An isoleucine on a loop near the end of the target, serine O-acetyltransferase, offers a binder both a greasy side chain to lean on and a backbone to pair with. The nanobody followed here starts out using both.

Target sequence: MLHHGLAGIIIAPNVHIGKNVTIFQHVTICKDNPEKMTYIDDNVIIGAGAVIMNNVHIGAGAKIGANSVVMCDVPANATAVGIPARIIQK

Starting nanobody: QVQLQESGGGLVQAGDSLRLSCAASGRTSGILVMGWFRQAPGKEREFVAASGLSNQIADSVKGRFTISRNNAKNTVYLQMNSLKPEDTAVYYCVAVQLERDDDGNRPLPDFYWGQGTQVTVSS

Modelled complex:
Amino acid sequence: MLHHGLAGIIIAPNVHIGKNVTIFQHVTICKDNPEKMTYIDDNVIIGAGAVIMNNVHIGAGAKIGANSVVMCDVPANATAVGIPARIIQK
Amino acid sequence: QVQLQESGGGLVQAGDSLRLSCAASGRTSGILVMGWFRQAPGKEREFVAASGLSNQIADSVKGRFTISRNNAKNTVYLQMNSLKPEDTAVYYCVAVQLERDDDGNRPLPDFYWGQGTQVTVSS
Repeated sequence: MLHHGLAGIIIAPNVHIGKNVTIFQHVTICKDNPEKMTYIDDNVIIGAGAVIMNNVHIGAGAKIGANSVVMCDVPANATAVGIPARIIQK
Repeated sequence: QVQLQESGGGLVQAGDSLRLSCAASGRTSGILVMGWFRQAPGKEREFVAASGLSNQIADSVKGRFTISRNNAKNTVYLQMNSLKPEDTAVYYCVAVQLERDDDGNRPLPDFYWGQGTQVTVSS
């Protein structure tokens, strides 16, 4: 029997997840407003321990740094890191 | 279990400044980020600024608004300069908390919201 405590991923119900999305352990996509959707587009990578606020759009190919707190949209192919997360150049 | 109390809102003229404050009380240990959202009538709530290990300011107010935080008082401040009628909104304080980070498992993060303070900017 395998114990997967390291993969503690929590995703609120109003989240659309595209294709080829990678979500590492302990990622939380929060439930704040059940009438709003969070969009995680194709080819997104979400680092371990990241927290994503409800009602954001993570653009295709974006990368979210480990332990980052994302409180606003992330453009396609951008990298967001930090607490709160900021878009790093390019 | 975290209560947020905003203050400093009001009615001002275009070009004026205001400073909003938000104090957290209750179980305040583990608050990682404090910040501000705003909601104008008929619009969705939008991000304004947040302070944690670093600061983030929305592009729409960059250069006019600044954020600062006093961690000892669990208080975040939003300095709003050169106010415009477009800044009219209810401003909500938000806090992101991890209740326990030493349990061997990462606890579920919680978001807490204040009741909001009205800022009205007349032309």

Every structure and binding verdict below is a prediction from a modelled interface, with nothing measured. Residues are numbered sequentially along each chain, without an antibody scheme.

That isoleucine, target Ile83, pairs with the backbone of Leu53 and Ser54 in the binder's CDR2. The binder's framework residues Phe37, Phe47 and Trp113 cover target Met53 and Met71, while CDR3 lies across target His26, Thr28, Cys30 and Val51. Each step applies one or more swaps to the baseline, the best design so far.

## Step 1: D110Y

D110Y yields essentially no predicted change from the baseline. Neither aspartate nor tyrosine makes a lasting target contact at this CDR3 position, which may explain the indifference. Binder Arg106 picks up a hydrogen bond to the backbone of target Gly8, without evident benefit. The swap is not kept.

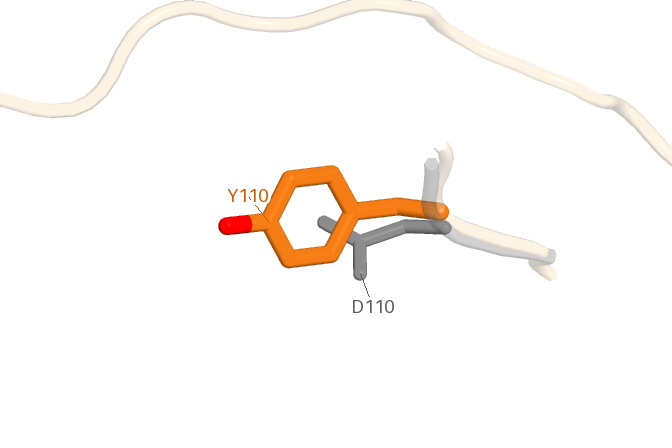
D110Y, with no target residue near enough to draw; close-ups show old side chains in gray, new ones in orange and target residues in blue. Each close-up shows one of several predicted models, with close polar atoms joined by dashes; the text counts only contacts that most of the models share.

## Step 2: S54I

With S54I, predicted affinity stays about where it is. This CDR2 residue bonds to target Ile83 through its backbone, which isoleucine does just as serine does. The larger side chain also rests against target Arg86, but that extra contact seems to add little, and serine stays.

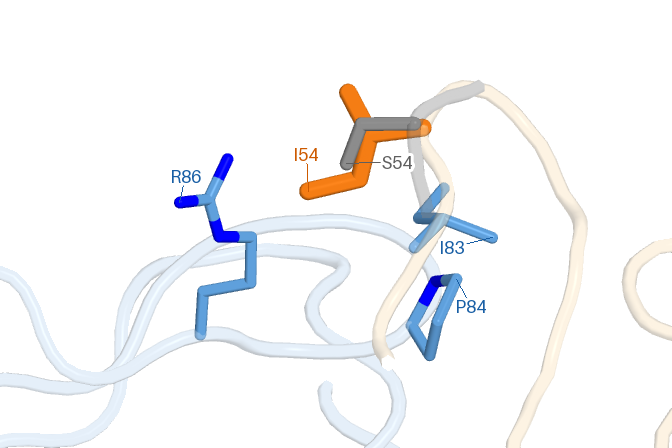
S54I beside target Ile83, Pro84 and Arg86.

## Step 3: V33I/G52P

Against the baseline, V33I/G52P loses heavily on predicted affinity. Val33 in CDR1 normally nestles against target Met71, Ile83 and Pro84, while Gly52 in CDR2 grazes the latter pair. The variant cannot be placed reliably on the target. Proline may distort CDR2, or isoleucine may crowd the patch, but the effects cannot be separated.

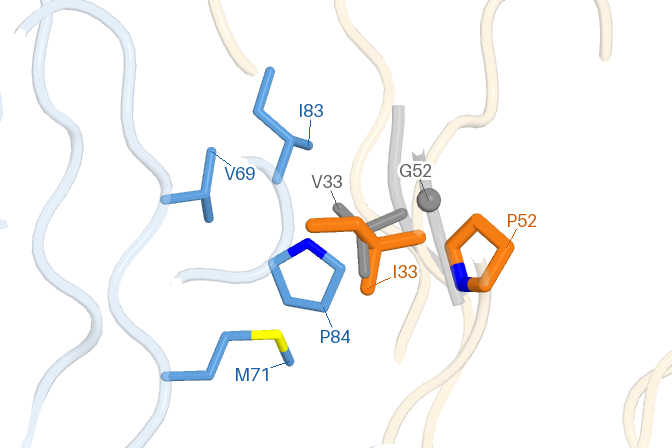
V33I/G52P with target Val69, Met71, Ile83 and Pro84.

## Step 4: L53Y/F111Y

Try L53Y/F111Y, and modelled binding drops sharply. In the baseline, binder Leu53 lies on target Ile83, and Phe111 in CDR3 covers target Cys30, Val51 and Met53. Tyrosine brings extra bulk and a hydroxyl to each nonpolar contact. Either change might fit poorly, though no dependable binding arrangement emerges to show which.

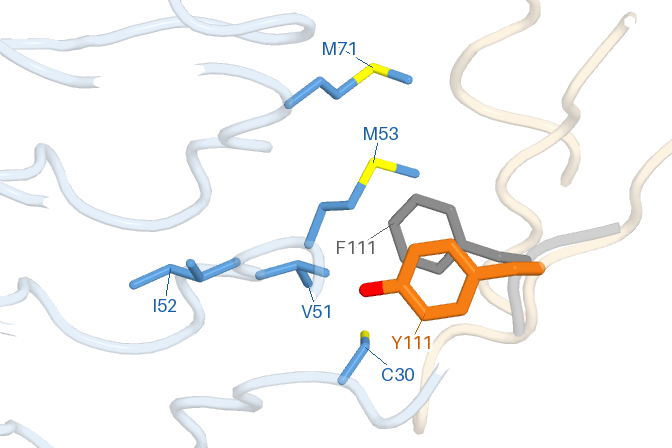
F111Y laid onto the earlier design's pose, with target Cys30, Val51, Ile52, Met53 and Met71.

## Step 5: L32D/S54R/L108F/F111L

The L32D/S54R/L108F/F111L variant is expected to be far less able to bind. Beforehand, binder Leu32 and Leu108 only brush target Ile83 and Ile10, respectively, while Ser54 supplies its backbone bond and Phe111 its nonpolar packing. These swaps alter charge or shape in every CDR, and the resulting complex is too uncertain to single out a cause.

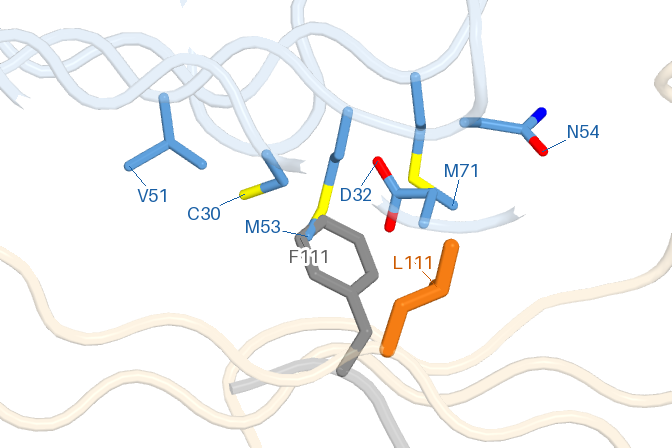
F111L among target Cys30, Asp32, Val51, Met53, Asn54 and Met71.

## Step 6: N55T/L108I

N55T/L108I is a predicted improvement on the baseline. In CDR2, Asn55 hardly reaches target Arg86, whereas Thr55 hydrogen-bonds to it through the binder's backbone. In CDR3, Ile108 turns a glancing touch on target Ile10 into real packing. Both new side chains branch close to the backbone and may help settle their loops. Neither can claim the gain alone, and both are carried forward.

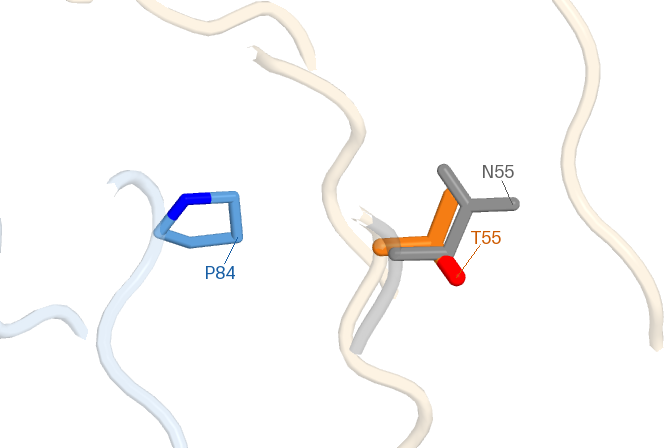
N55T near target Pro84.

## Step 7: S54N/R106L

With S54N/R106L, affinity is expected to decrease. Binder Asn54 retains the backbone bond to target Ile83 and adds a hydrogen bond to the backbone of target Pro84. In CDR3, Leu106 rests on target His26 as arginine does. The contacts do not explain the loss, a reminder that an added hydrogen bond guarantees nothing.

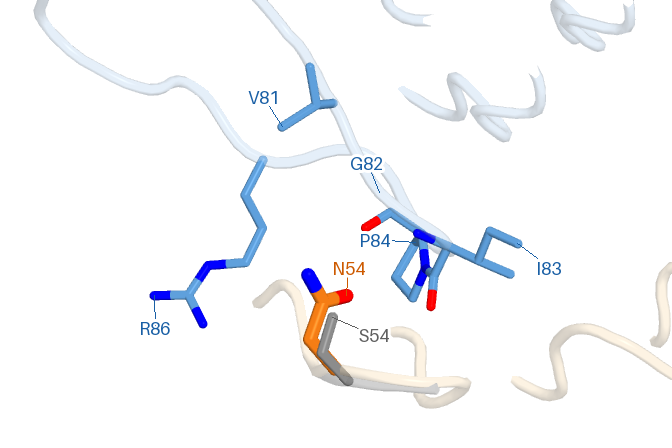
S54N alongside target Val81, Gly82, Ile83, Pro84 and Arg86.

## Step 8: L53M/D59N

Against the baseline, L53M/D59N roughly ties on predicted affinity. Methionine at binder position 53 preserves both the packing and the backbone bond with target Ile83, plausibly because it is flexible, nonpolar and close to leucine in size. Position 59, also in CDR2, has no persistent target contact either way. Neither swap is adopted.

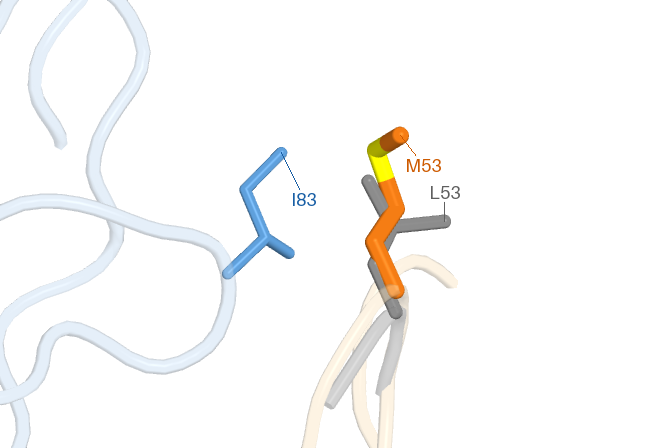
L53M against target Ile83.

## Step 9: Q56N

Try Q56N, and modelled binding rises. Both amides sit against target Pro84 and Arg86 and hydrogen-bond to the backbone of target Ala85, so the contacts alone do not account for the gain. Asparagine is a carbon shorter and may hold the same interactions with less flexibility to give up. This CDR2 swap joins N55T/L108I in the baseline.

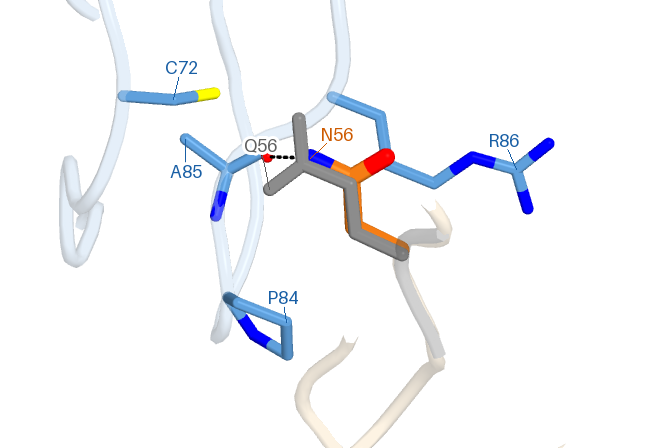
Q56N with target Cys72, Pro84, Ala85 and Arg86.

## Step 10: L32G/L53M/V94T/F111I

L32G/L53M/V94T/F111I is predicted to leave the nanobody less able to bind. Binder Gly32 gives up a faint touch on target Val69, while Thr94 only skims target Met53 and Met71. The binder's new methionine keeps its hold on target Ile83, and Ile111 meets target Cys30 and Met53 as phenylalanine does. Such small contact changes leave the cause unclear, although glycine could loosen CDR1.

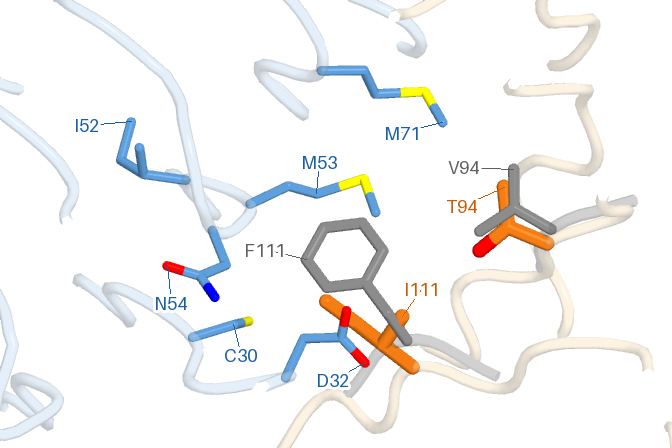
F111I/V94T with target Cys30, Asp32, Ile52, Met53, Asn54 and Met71.

## Step 11: S54L/T55E/P109L/D110Y

S54L/T55E/P109L/D110Y is a large predicted regression. The CDR2 backbone bonds survive, Leu54 reaches target Arg86, and Leu109 takes over proline's contacts with target Thr28 and Val51. Binder Tyr110 loses aspartate's light touch on target Cys30 and Lys31.

Farther away, binder Val96, Arg106 and Ile108 stop packing against target Val69, His26 and Ile10, respectively. This suggests a disturbed CDR3, which new framework contacts from Glu44 and Arg45 do not offset.

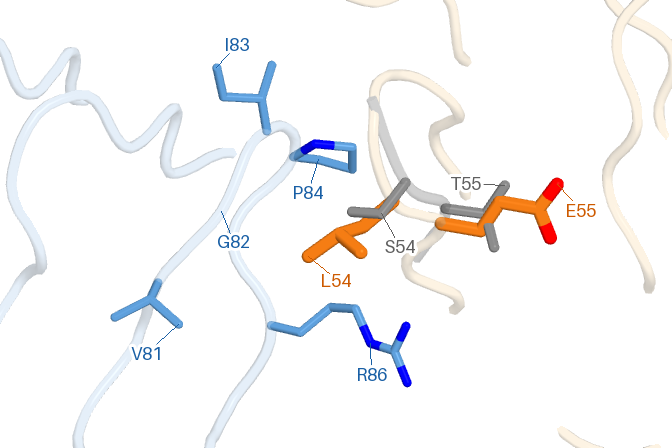
S54L/T55E beside target Val81, Gly82, Ile83, Pro84 and Arg86.

## Step 12: V96I/D110N

With V96I/D110N, affinity is predicted to fall. In CDR3, the longer Ile96 trades target Val69 for Met53 and Met71, and Asn110 no longer grazes target Cys30 and Lys31. Binder Ile108 also loses its packing against target Ile10. Even conservative swaps, it seems, can shift how a loop sits.

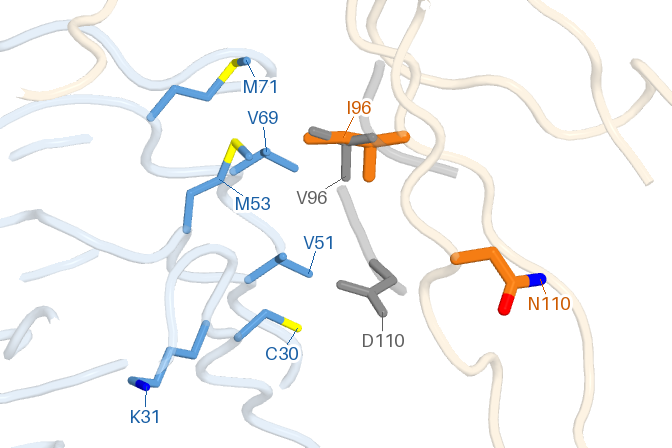
V96I/D110N with target Cys30, Lys31, Val51, Met53, Val69 and Met71.

## Step 13: A50G/G52L/S54D/I108F

Against the baseline, A50G/G52L/S54D/I108F loses badly on computed affinity. The swaps remove the binder's Ala50 methyl from target Met71 and Pro84, enlarge Gly52 and add a charge at position 54 beside target Ile83, and replace the isoleucine lying on target Ile10. No trustworthy placement results. CDR2 may no longer fit its target loop, but no individual swap can be blamed.

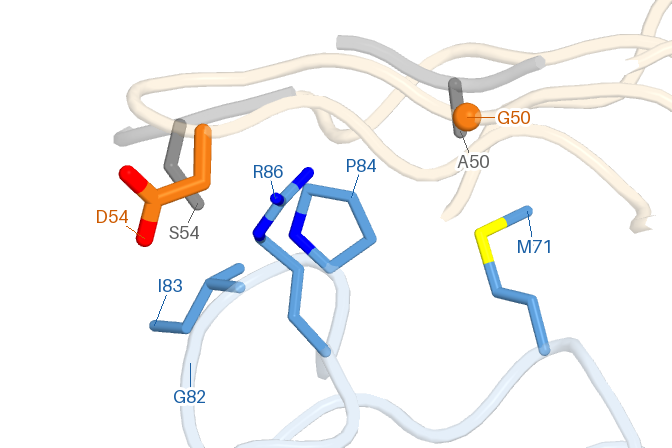
S54D/A50G with target Met71, Gly82, Ile83, Pro84 and Arg86.

## Step 14: F111E

Try F111E, and modelled binding drops. Glutamate keeps phenylalanine's contacts with target Cys30 and Met53 and hydrogen-bonds to both the backbone and side chain of target Asn54. Binder Val96 also gains contact with target Met53. In this setting, the new bonds may not repay the cost of losing an aromatic ring and bringing a charge against nonpolar surface.

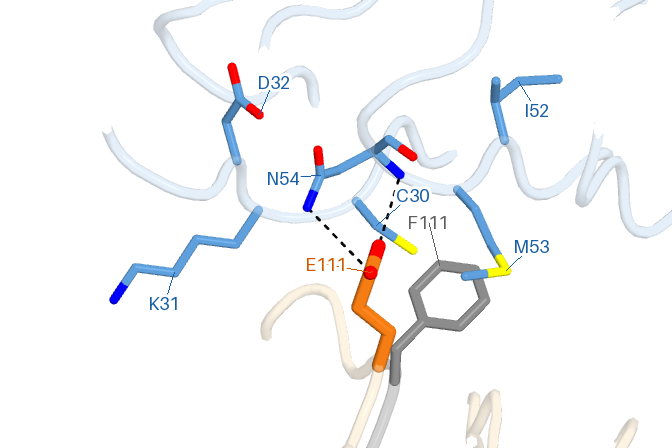
F111E among target Cys30, Lys31, Asp32, Ile52, Met53 and Asn54.

## Step 15: N56E/R106L

The N56E/R106L variant is expected to be much less able to bind. Binder Glu56 forms a salt bridge with target Arg86 but loses the bond to the backbone of target Ala85, perhaps because a carboxylate cannot donate a hydrogen bond as an amide can. Binder Leu106 forfeits all of arginine's contacts, which in this baseline include hydrogen bonds to target Gly8 and His26. Either loss could outweigh the salt bridge.

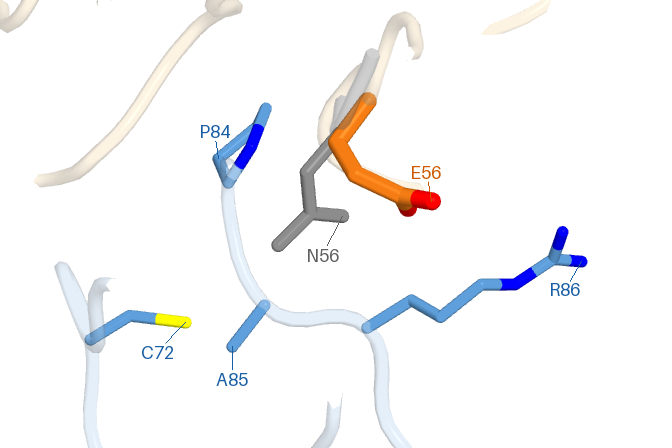
N56E with target Cys72, Pro84, Ala85 and Arg86.

## Step 16: L53I/V96R/P109N/F111L

L53I/V96R/P109N/F111L marks a steep predicted decline from the baseline. Each original binder residue makes nonpolar contacts: Leu53 with target Ile83, Val96 with Val69, Pro109 with Thr28 and Val51, and Phe111 with Cys30 and Met53. A long, charged arginine in place of valine is a plausible irritant, but without a credible bound structure that remains a guess.

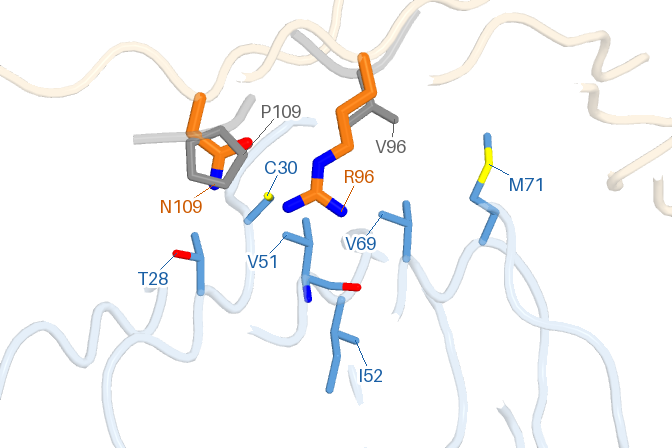
P109N/V96R laid onto the earlier design's pose, with target Thr28, Cys30, Val51, Ile52, Val69 and Met71.

## Step 17: V33L/N56Y/V96I/F111R

With V33L/N56Y/V96I/F111R, affinity is expected to decrease. The nanobody docks differently. Its Leu33 leaves the patch around target Met71 and Ile83 and only brushes Val51, while its Tyr56 abandons Pro84, Ala85 and Arg86 for target Gly49, Val51, Asn67, Val69 and Ile83. Binder Ile96 moves to target Cys30 and Met53, and Arg111 forms a salt bridge with target Asp32. The new contacts apparently fall short of those they replace.

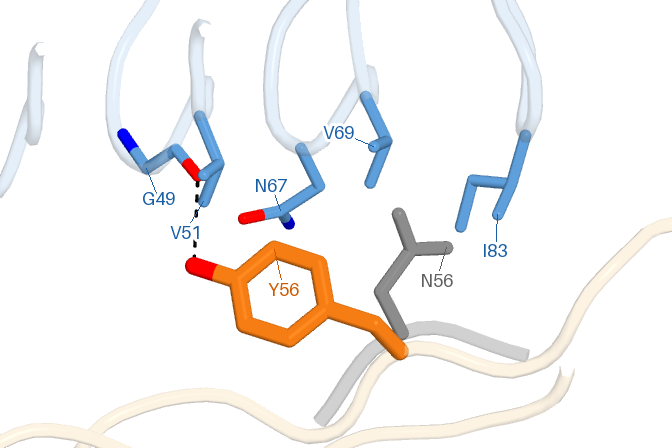
N56Y, with the old binder laid onto the new pose, near target Gly49, Val51, Asn67, Val69 and Ile83.

## Step 18: A50P/N56F

Against the baseline, A50P/N56F loses by a wide margin on predicted affinity. Binder Pro50 keeps alanine's contacts with target Met71 and Pro84. Phe56, whose ring has no hydrogen-bonding group, loses target Ala85 and Pro84 and retains only Arg86. Framework Phe47 also comes away from target Met71, so the disruption may spread beyond CDR2.

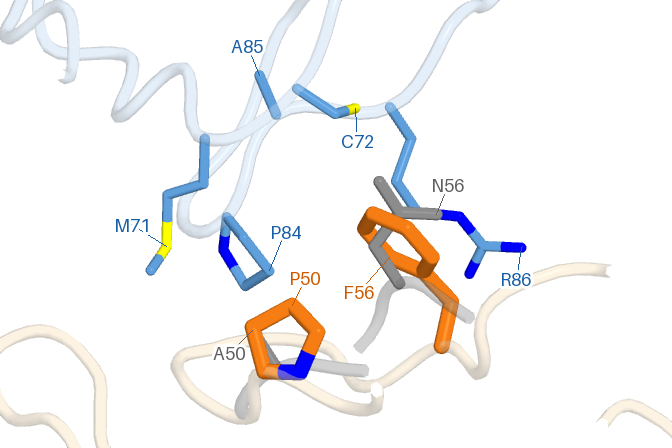
N56F/A50P with target Met71, Cys72, Pro84, Ala85 and Arg86.

## Step 19: V33A/P109A/D110Y/F111E

Try V33A/P109A/D110Y/F111E, and modelled binding rises. Binder Ala109 leaves target Thr28 and Val51 to lie against Cys30 and pair backbones with Lys31, possibly using the backbone NH that proline lacks. Glu111 again hydrogen-bonds to target Asn54, while Tyr110 merely grazes target Cys30.

The smaller Ala33 gives up most of valine's packing, and binder Arg106 and Ile108 lose theirs. In exchange, binder Leu32, Val96 and Leu98 gain target Val69, Met53 and Val51, respectively.

Alone, D110Y is neutral in step 1 and F111E unfavorable in step 14. The alanines may let the loops settle in a way that suits glutamate, but the gain belongs to the combination, and all four swaps are kept.

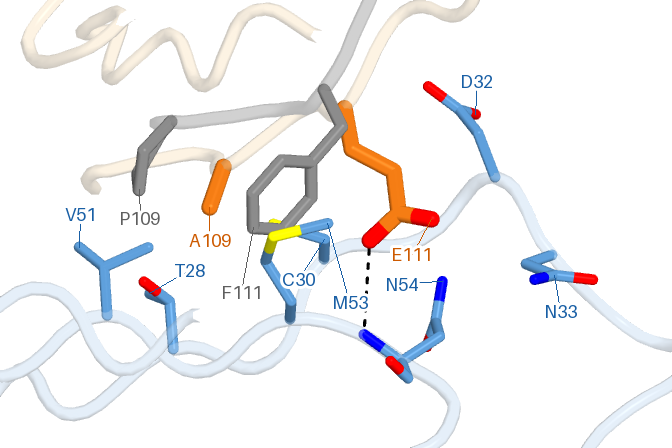
F111E/P109A with target Thr28, Cys30, Asp32, Asn33, Val51, Met53 and Asn54.

## The resulting design

The best design carries V33A/N55T/Q56N/L108I/P109A/D110Y/F111E, from steps 6, 9 and 19. It is predicted to bind far better than the starting nanobody, and its interface is modelled with confidence.

Final sequence: QVQLQESGGGLVQAGDSLRLSCAASGRTSGILAMGWFRQAPGKEREFVAASGLSTNIADSVKGRFTISRNNAKNTVYLQMNSLKPEDTAVYYCVAVQLERDDDGNRPIAYEYWGQGTQVTVSS

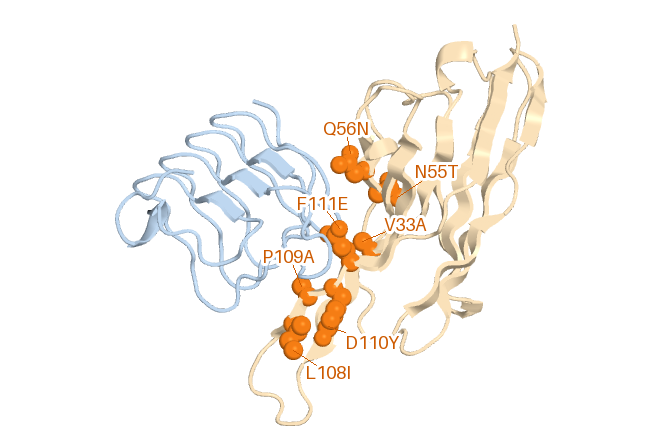
The final complex, with the target pale blue, the binder pale orange and side chains that differ from the start as orange spheres.

## What this target wants

The predictions favor a nonpolar center bordered by hydrogen bonds to the target's backbone. Binder Phe37, Phe47 and Trp113 provide aromatic cover for target Met53 and Met71. The aliphatic Leu32, Ala50, Val96 and Leu98 extend that cover over target Val51, Val69 and Pro84, and binder Glu44 adds a salt bridge to target Lys36.

Along the target loop from Ile83 to Arg86, the favored CDR2 bonds through its backbone at positions 53 to 55. It has leucine or methionine at 53 and a short amide, asparagine, at 56. In CDR3, the models favor alanine at 109 and glutamate at 111 as part of the final combination, whereas glutamate introduced alone fares worse than phenylalanine.

The predictions argue against replacing binder Gly52 or Ala50, putting leucine at 106, or placing an acidic or aromatic residue at 56, though each warning comes from swaps made in groups. They also discourage chasing an extra hydrogen bond or salt bridge at the expense of the surrounding packing and backbone pairing.